Side chains at the interface of a minibinder and Competence protein A

The target is Competence protein A from Avibacterium, or possibly one domain of it: MINIKQKSYQKIQIGIWKSAQGYDCVCFDGQYQAHYLQLKSGLDSNKINQWVAQLFPDNNLKYLSFVTAIAPQNTWFKTLILPYPLKPNECEQQCRFLLSKELPIPLTEIWFDYASSVLKQGFKLDIFAIKKQIAKDYVSEYQTISIDVLDSAINSIIRAFEYLHQNELENDALLLYQDEQQSLAIQLHFQGMSFMQKIDTNLTALYQDFCQRYHLTPKKVYVLSQSQQFEDCPPDWVKINTDIPIIALGNALWKQLFYKNQFASL

Its binding site consists largely of strands, with neighboring loops and a few helical residues.

The starting binder, a 78-residue miniprotein, is: RRLYIPENYIDMTLSELADEFEERIENGDDDYSELMRIVETALFRLDADDEEGREVLRRLKRYVDDDFVDAIYEQYHS

Structure prediction before any mutation:
Amino acid sequence: MINIKQKSYQKIQIGIWKSAQGYDCVCFDGQYQAHYLQLKSGLDSNKINQWVAQLFPDNNLKYLSFVTAIAPQNTWFKTLILPYPLKPNECEQQCRFLLSKELPIPLTEIWFDYASSVLKQGFKLDIFAIKKQIAKDYVSEYQTISIDVLDSAINSIIRAFEYLHQNELENDALLLYQDEQQSLAIQLHFQGMSFMQKIDTNLTALYQDFCQRYHLTPKKVYVLSQSQQFEDCPPDWVKINTDIPIIALGNALWKQLFYKNQFASL
Amino acid sequence: RRLYIPENYIDMTLSELADEFEERIENGDDDYSELMRIVETALFRLDADDEEGREVLRRLKRYVDDDFVDAIYEQYHS
């Protein structure tokens, strides 16, 4: 009998994302530096394993944990503010009730999860849902690897903005993201999130549409473009730059604490 | 939290996950990636303040390093 308690184990979390150019993989090394591997010719688990071996050359046994995300158009998101904290079973009952009320599909065909937060005066419940078949289709695209976590691409983008900015984002900040496939406006509120997704729209036009739709002017705007057609932005917008695909980066950051501890160092 | 739970484990109770893990270890299973998936699924779902959660946590700690188990639990419940 092998006693695994006597073995040195290392969990290697890999953020992965299928883009127009292939598969983007992001991993943080032992010094918390981000590394990017692009697989243009299809998903190849041998190349991923070789890459991990280069990043972690020690003798520890390694197991991989793959995090990917669901595109915003395939997800349902809702925030509830409640007057009192709920126990986990009560949170699940609230999710089931709301999903049954608002979605036109049987609850047995839905995967959902939630996050809860205790507020100064109340309780926040962030509900996330996807149709089971859509989630299975996403996972099947990675058939040479086993996906361990499906998150919302919106959450991954938010995490990537926070990581790259190296500070917490302000309440009510507007995030503008663009790649070759889409443009997203994401605003974080006390009571939830507002977002707008457009195809073939520049970020300035998206900003104007967002502000008109929601009748607001954000105090702080962060912008990140990974599109070759990106135009110059207003000087009062905070521009964030990276060579690393940010959805895969945000996936790699799932439940990682190291970058948030850096924010607390002041 | 995790949006996706592999179909093999989605209908298992905490006790059944612990049983599956222990059975594989006792049978000499050396698929460490799958063994750790079972452990992490249990750690994601259990509540350390609940009696069943504490019992499952103790069963996992028989075979997996205590500090590693606690770090994963904290990652999922922080």

Every structure and binding effect here, however believable, is computed rather than measured. Each mutant is made from and compared with the best design so far, called the template.

Is tyrosine in place of the binder's Val64 a gain or a loss for binding? Seemingly neither; the prediction is a wash. This loop position trades packing against target Ile4 for packing against target Gln6, and the exchange appears to be even.

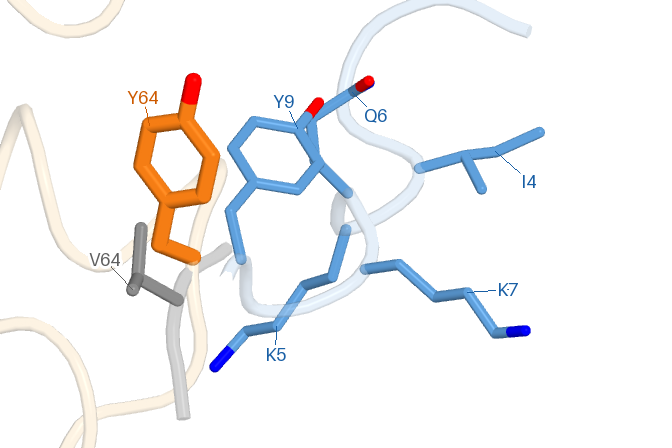
Tyrosine (orange) in place of Val64 (gray), with target Ile4, Gln6 and their neighbors in blue. Here and below, any dashes link polar atoms that lie close in one sampled model; the discussion ignores those that don't recur across predictions.

Will the target be bound less tightly with phenylalanine in place of the binder's Tyr32? No, far more tightly, by prediction. In helix 2, the tyrosine touches target Ile4, Lys7, Tyr9 and Leu61, hydrogen bonding to Lys7. Phenylalanine gives up Lys7 but adds target Lys62 and Tyr63, while the backbone of binder Val64 and Asp65 gains hydrogen bonds. Without its hydroxyl, the ring may settle better among nonpolar groups. This mutant becomes the template.

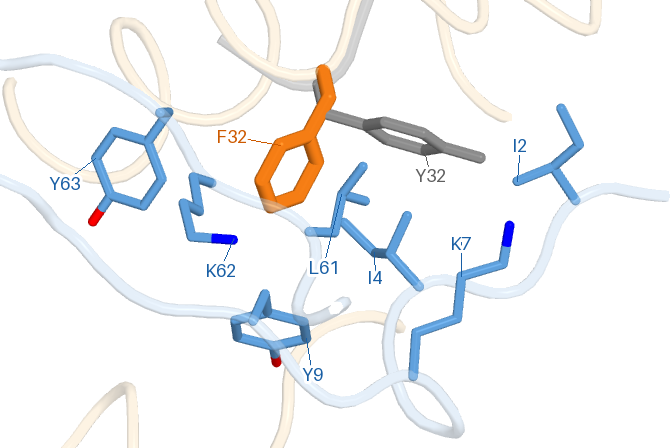
Phenylalanine in place of Tyr32, with target Lys7, Tyr9, Leu61, Lys62 and Tyr63.

Would leucine in place of the binder's Glu7 be expected to raise or lower binding? Most likely neither. The loop glutamate only grazes target Lys136, whereas leucine lies against target Trp111, Ile147, Asp148 and Leu150 and pairs its backbone with that of Asp148. The contacts do not explain why this brings no benefit.

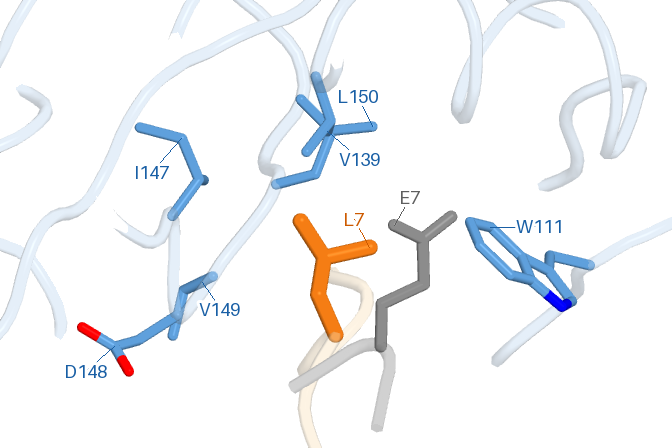
Leucine in place of Glu7, the old binder overlaid on the new pose, near target Trp111, Asp148 and Leu150.

Should a binder with serine in place of Arg37 and glutamate in place of Val64 bind worse than the template? Yes, it is predicted to be far worse. In the template, Arg37 of helix 2 forms a salt bridge with target Asp148, and Val64 rests on target Ile4 and Tyr9. The mutant cannot be placed reliably. Losing the bridge or bringing charge to a nonpolar patch could each be responsible.

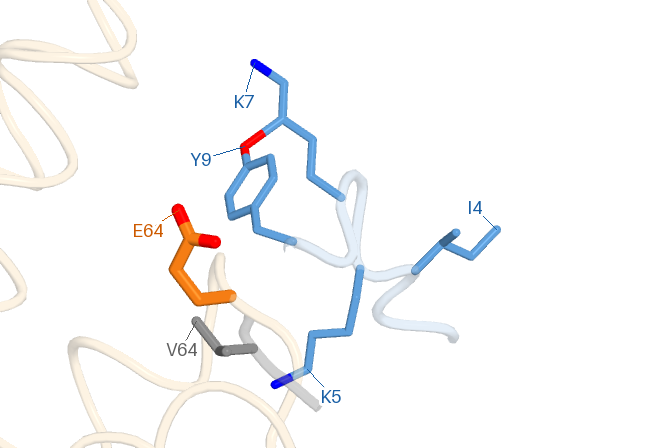
Glutamate in place of Val64, with target Ile4, Lys5, Lys7 and Tyr9.

Is a binder with tryptophan in place of Glu40 and glutamine in place of Tyr63 stronger or weaker than the template? Much weaker, as modelled, and its position on the target is uncertain. Glu40, in helix 2, makes a salt bridge to target Lys11 and a hydrogen bond to target Tyr63. The binder's own Tyr63, in helix 3, bonds backbone to backbone with target Lys5. Swapping the acid for a bulky ring is a plausible cause, though the edits are not separated.

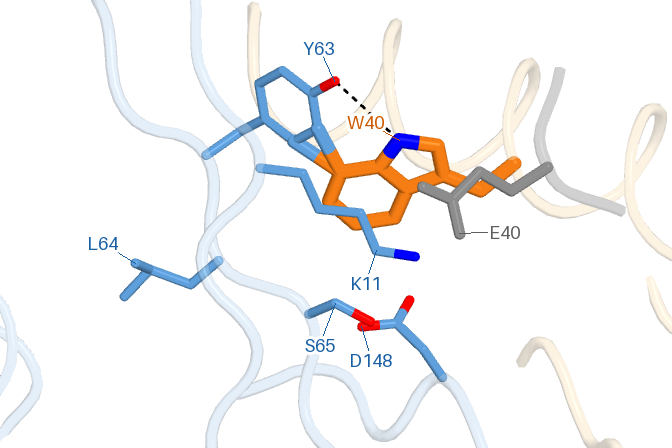
Tryptophan in place of Glu40, with target Lys11, Tyr63 and Asp148.

What do tyrosine in place of Arg37 and isoleucine in place of Glu40 do to the binder's affinity? They sharply reduce it, by prediction. No dependable arrangement of the complex emerges. Neither new side chain is charged, so the salt bridges to target Asp148 and Lys11 cannot form, which may leave helix 2 poorly anchored.

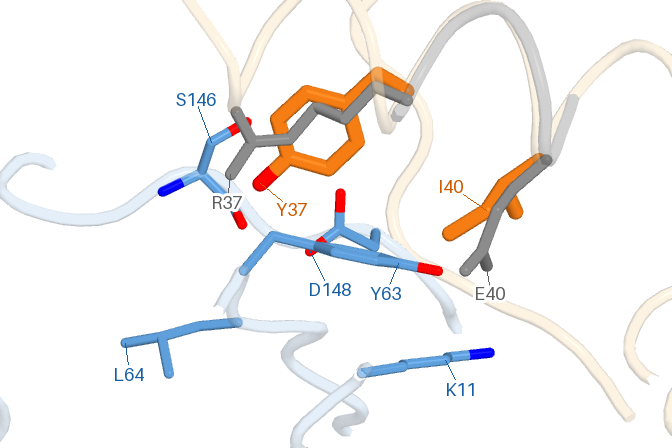
Tyrosine in place of Arg37 and isoleucine in place of Glu40, overlaid on the earlier pose, with target Lys11, Tyr63 and Asp148.

Are glutamine in place of Glu7 and histidine in place of Glu40 a gain or a loss for the binder? A large predicted loss. Glutamine meets target Val139. Histidine stays against target Lys11 and Tyr63 but lacks the salt bridge and hydrogen bond, and binder Phe32 loses part of its packing. Filling the space at position 40 seems insufficient, although glutamine may share the blame.

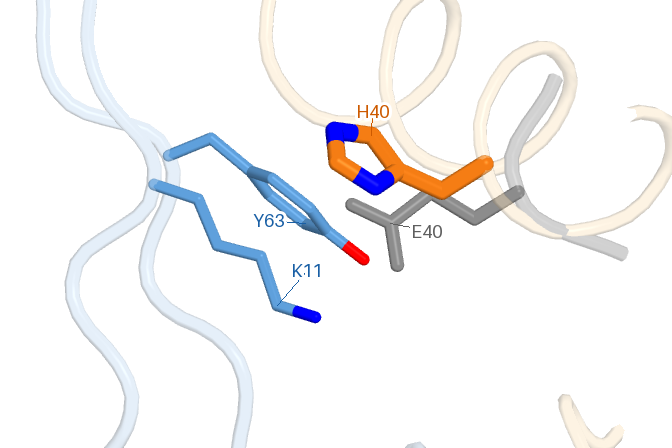
Histidine in place of Glu40, with target Lys11 and Tyr63.

Will the target be held less tightly with only tyrosine in place of the binder's Arg37? Yes, the computed binding is weaker. The ring touches target Ser146 and Asp148 but cannot replace the salt bridge, suggesting that positive charge matters here. The setback is smaller than when isoleucine occupies position 40 as well, so that position appears to matter too.

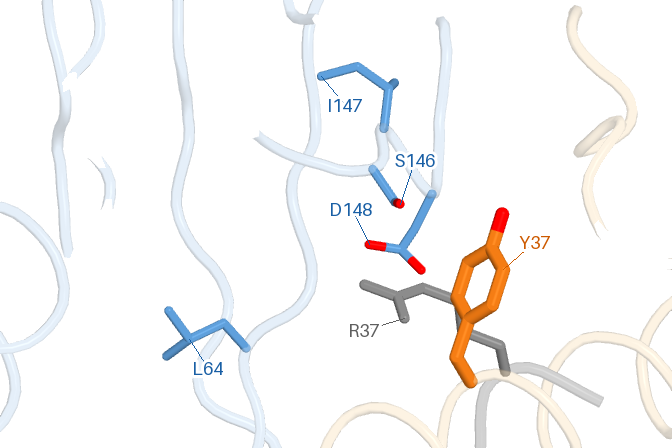
Tyrosine in place of Arg37, with target Ser146 and Asp148.

Would leucine in place of the binder's Phe32 be expected to raise or lower binding? Lower it, most likely. Leucine keeps target Tyr9 and Leu61 but loses Ile4, Lys62 and Tyr63. Since tyrosine also trails phenylalanine, this patch seems to prefer a broad ring without a polar tip.

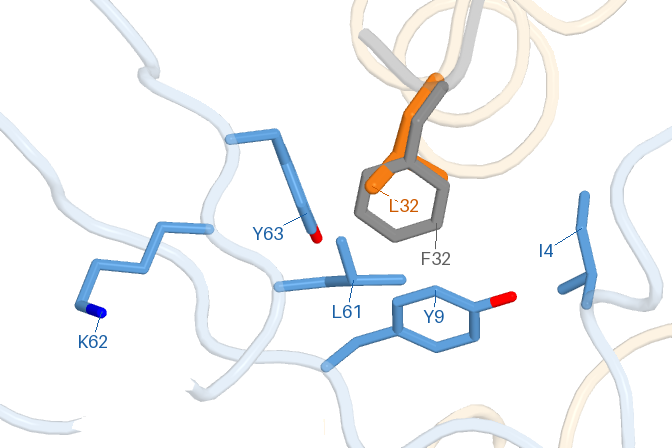
Leucine in place of Phe32, with target Ile4, Tyr9, Leu61, Lys62 and Tyr63.

Should a binder with methionine in place of Arg1 bind worse than the template? No, it is predicted to bind better. Arginine, at the start of the opening loop, only brushes the target. Methionine settles against target Asp113, Tyr114, Ala115, Asp126 and Phe128, and its backbone hydrogen bonds to target Asp151 and Trp254. Despite the nearby acids, a flexible nonpolar chain apparently fits these strands better. The edit joins Phe32 in the template.

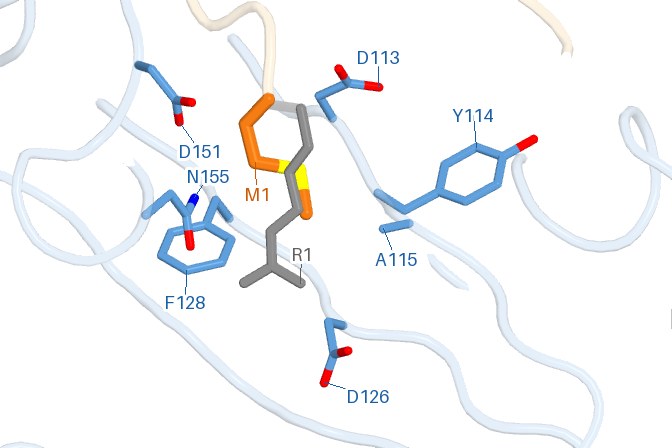
Methionine in place of Arg1, with target Asp113, Tyr114, Ala115, Phe128 and Asp151.

Is a binder with leucine in place of Tyr63 stronger or weaker? Neither; its modelled binding is about equivalent. The hydrogen bond to target Lys5 survives, and because it joins backbone atoms, the ring is probably dispensable.

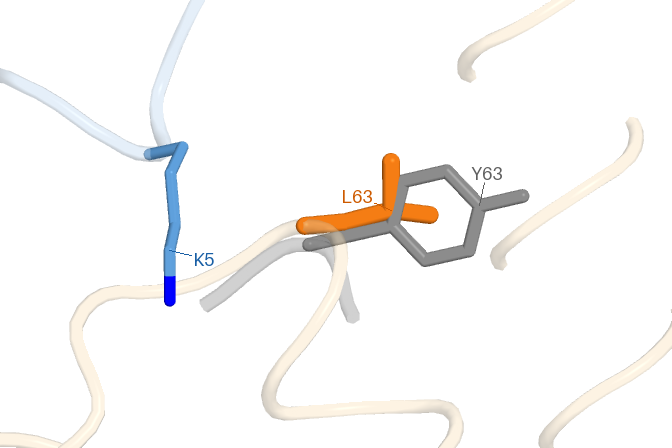
Leucine in place of binder Tyr63, with target Lys5.

What does asparagine in place of the binder's Glu7 do to affinity? It reduces the predicted affinity. In the present template, Glu7 makes a salt bridge with target Lys136, while the shorter, neutral asparagine finds no lasting partner. Leucine may be tolerated in the earlier template because it supplies packing of its own and has no such bridge to lose.

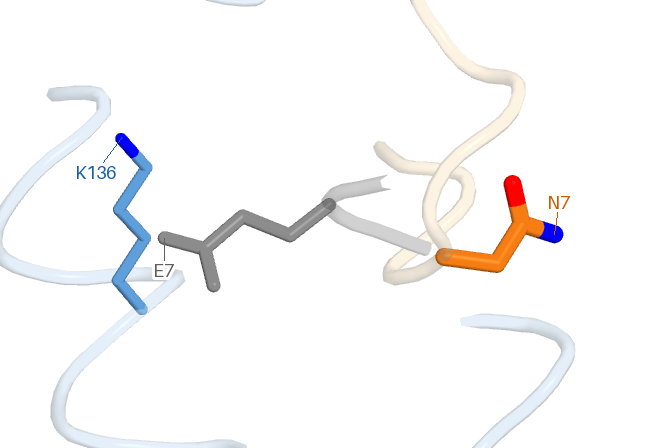
Asparagine in place of Glu7, with target Lys136.

Are glutamine in place of Ser33 and aspartate in place of Glu40 a gain or a loss for the binder? A predicted gain. Ser33, in helix 2, hardly reaches the target, but glutamine hydrogen bonds to the backbone of target Lys62 and Leu64 and leans on target Tyr63. Aspartate loses the hydrogen bond to that tyrosine yet keeps the salt bridge to target Lys11. Longer reach with preserved charge may explain the result, though neither edit can be credited alone. Both enter the template.

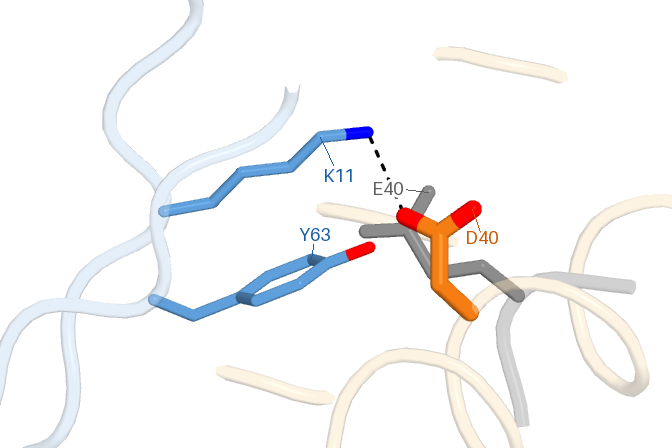
Aspartate in place of Glu40, with target Lys11 and Tyr63.

Will the target be bound less tightly with phenylalanine in place of the binder's Tyr4? No, about equally tightly, as computed. Either ring at this loop position contacts target Trp111, Val139 and Leu150, so the hydroxyl seems to add little.

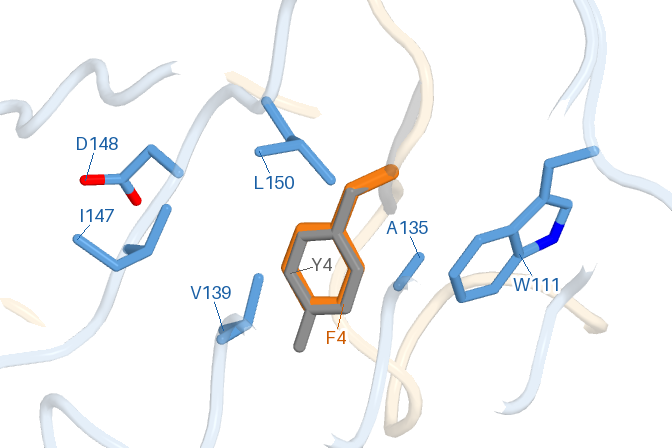
Phenylalanine in place of Tyr4, with target Trp111, Val139 and Leu150.

Would aspartate in place of the binder's Glu74 be expected to raise or lower binding? Neither; binding would likely stay about the same. The shorter acid in helix 4 nearly loses touch with target Leu257, a contact that is presumably minor.

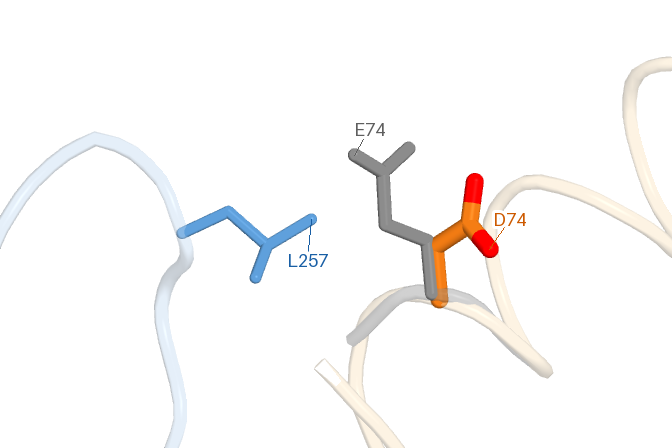
Aspartate in place of Glu74, with target Leu257.

Should a binder with lysine in place of Asp65 bind worse than the template? No, it is expected to bind about the same. The loop aspartate hydrogen bonds to the backbone of target Tyr9. Lysine lies along target Lys5 and Tyr9, bonds to the backbone of target Lys7, and holds Tyr9 through its own backbone. These contacts may simply offset the one lost, and the template stays.

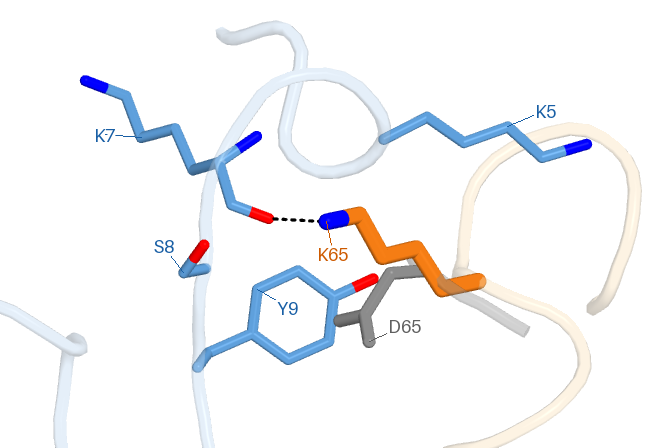
Lysine in place of Asp65, with target Lys5, Lys7 and Tyr9.

The best design overall carries Met1, Phe32, Gln33 and Asp40 and is predicted to bind far better than the start: MRLYIPENYIDMTLSELADEFEERIENGDDDFQELMRIVDTALFRLDADDEEGREVLRRLKRYVDDDFVDAIYEQYHS

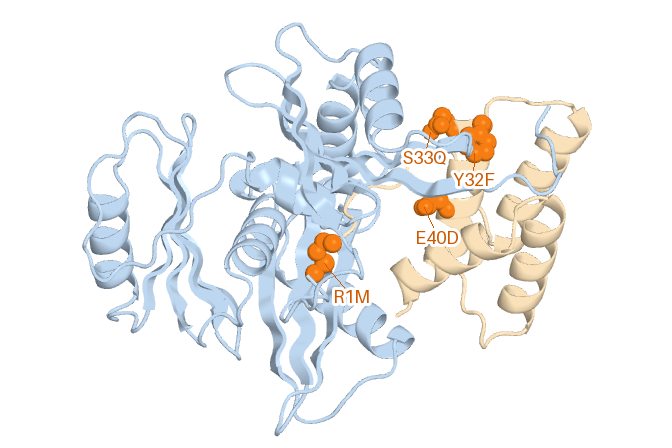
The final complex, with the target pale blue, the binder pale orange and side chains that differ from the start as orange spheres.

The predictions favor a binder anchored by helix 2 and its opening loop. On the helix, they favor phenylalanine at 32 against target Tyr9, Leu61 and Tyr63, arginine at 37 opposite target Asp148, and an acid at 40 opposite target Lys11. The best combination tried pairs aspartate there with glutamine at 33, which reaches the target's backbone. In the loop, they favor methionine at 1 beside target Phe128 and glutamate at 7 near target Lys136, and they accept either tyrosine or phenylalanine at 4.

Binder positions 63, 64, 65 and 74 tolerate the single edits tried. The predictions argue against tyrosine or leucine at 32, asparagine at 7, and designs that give up the charge at 37 or 40.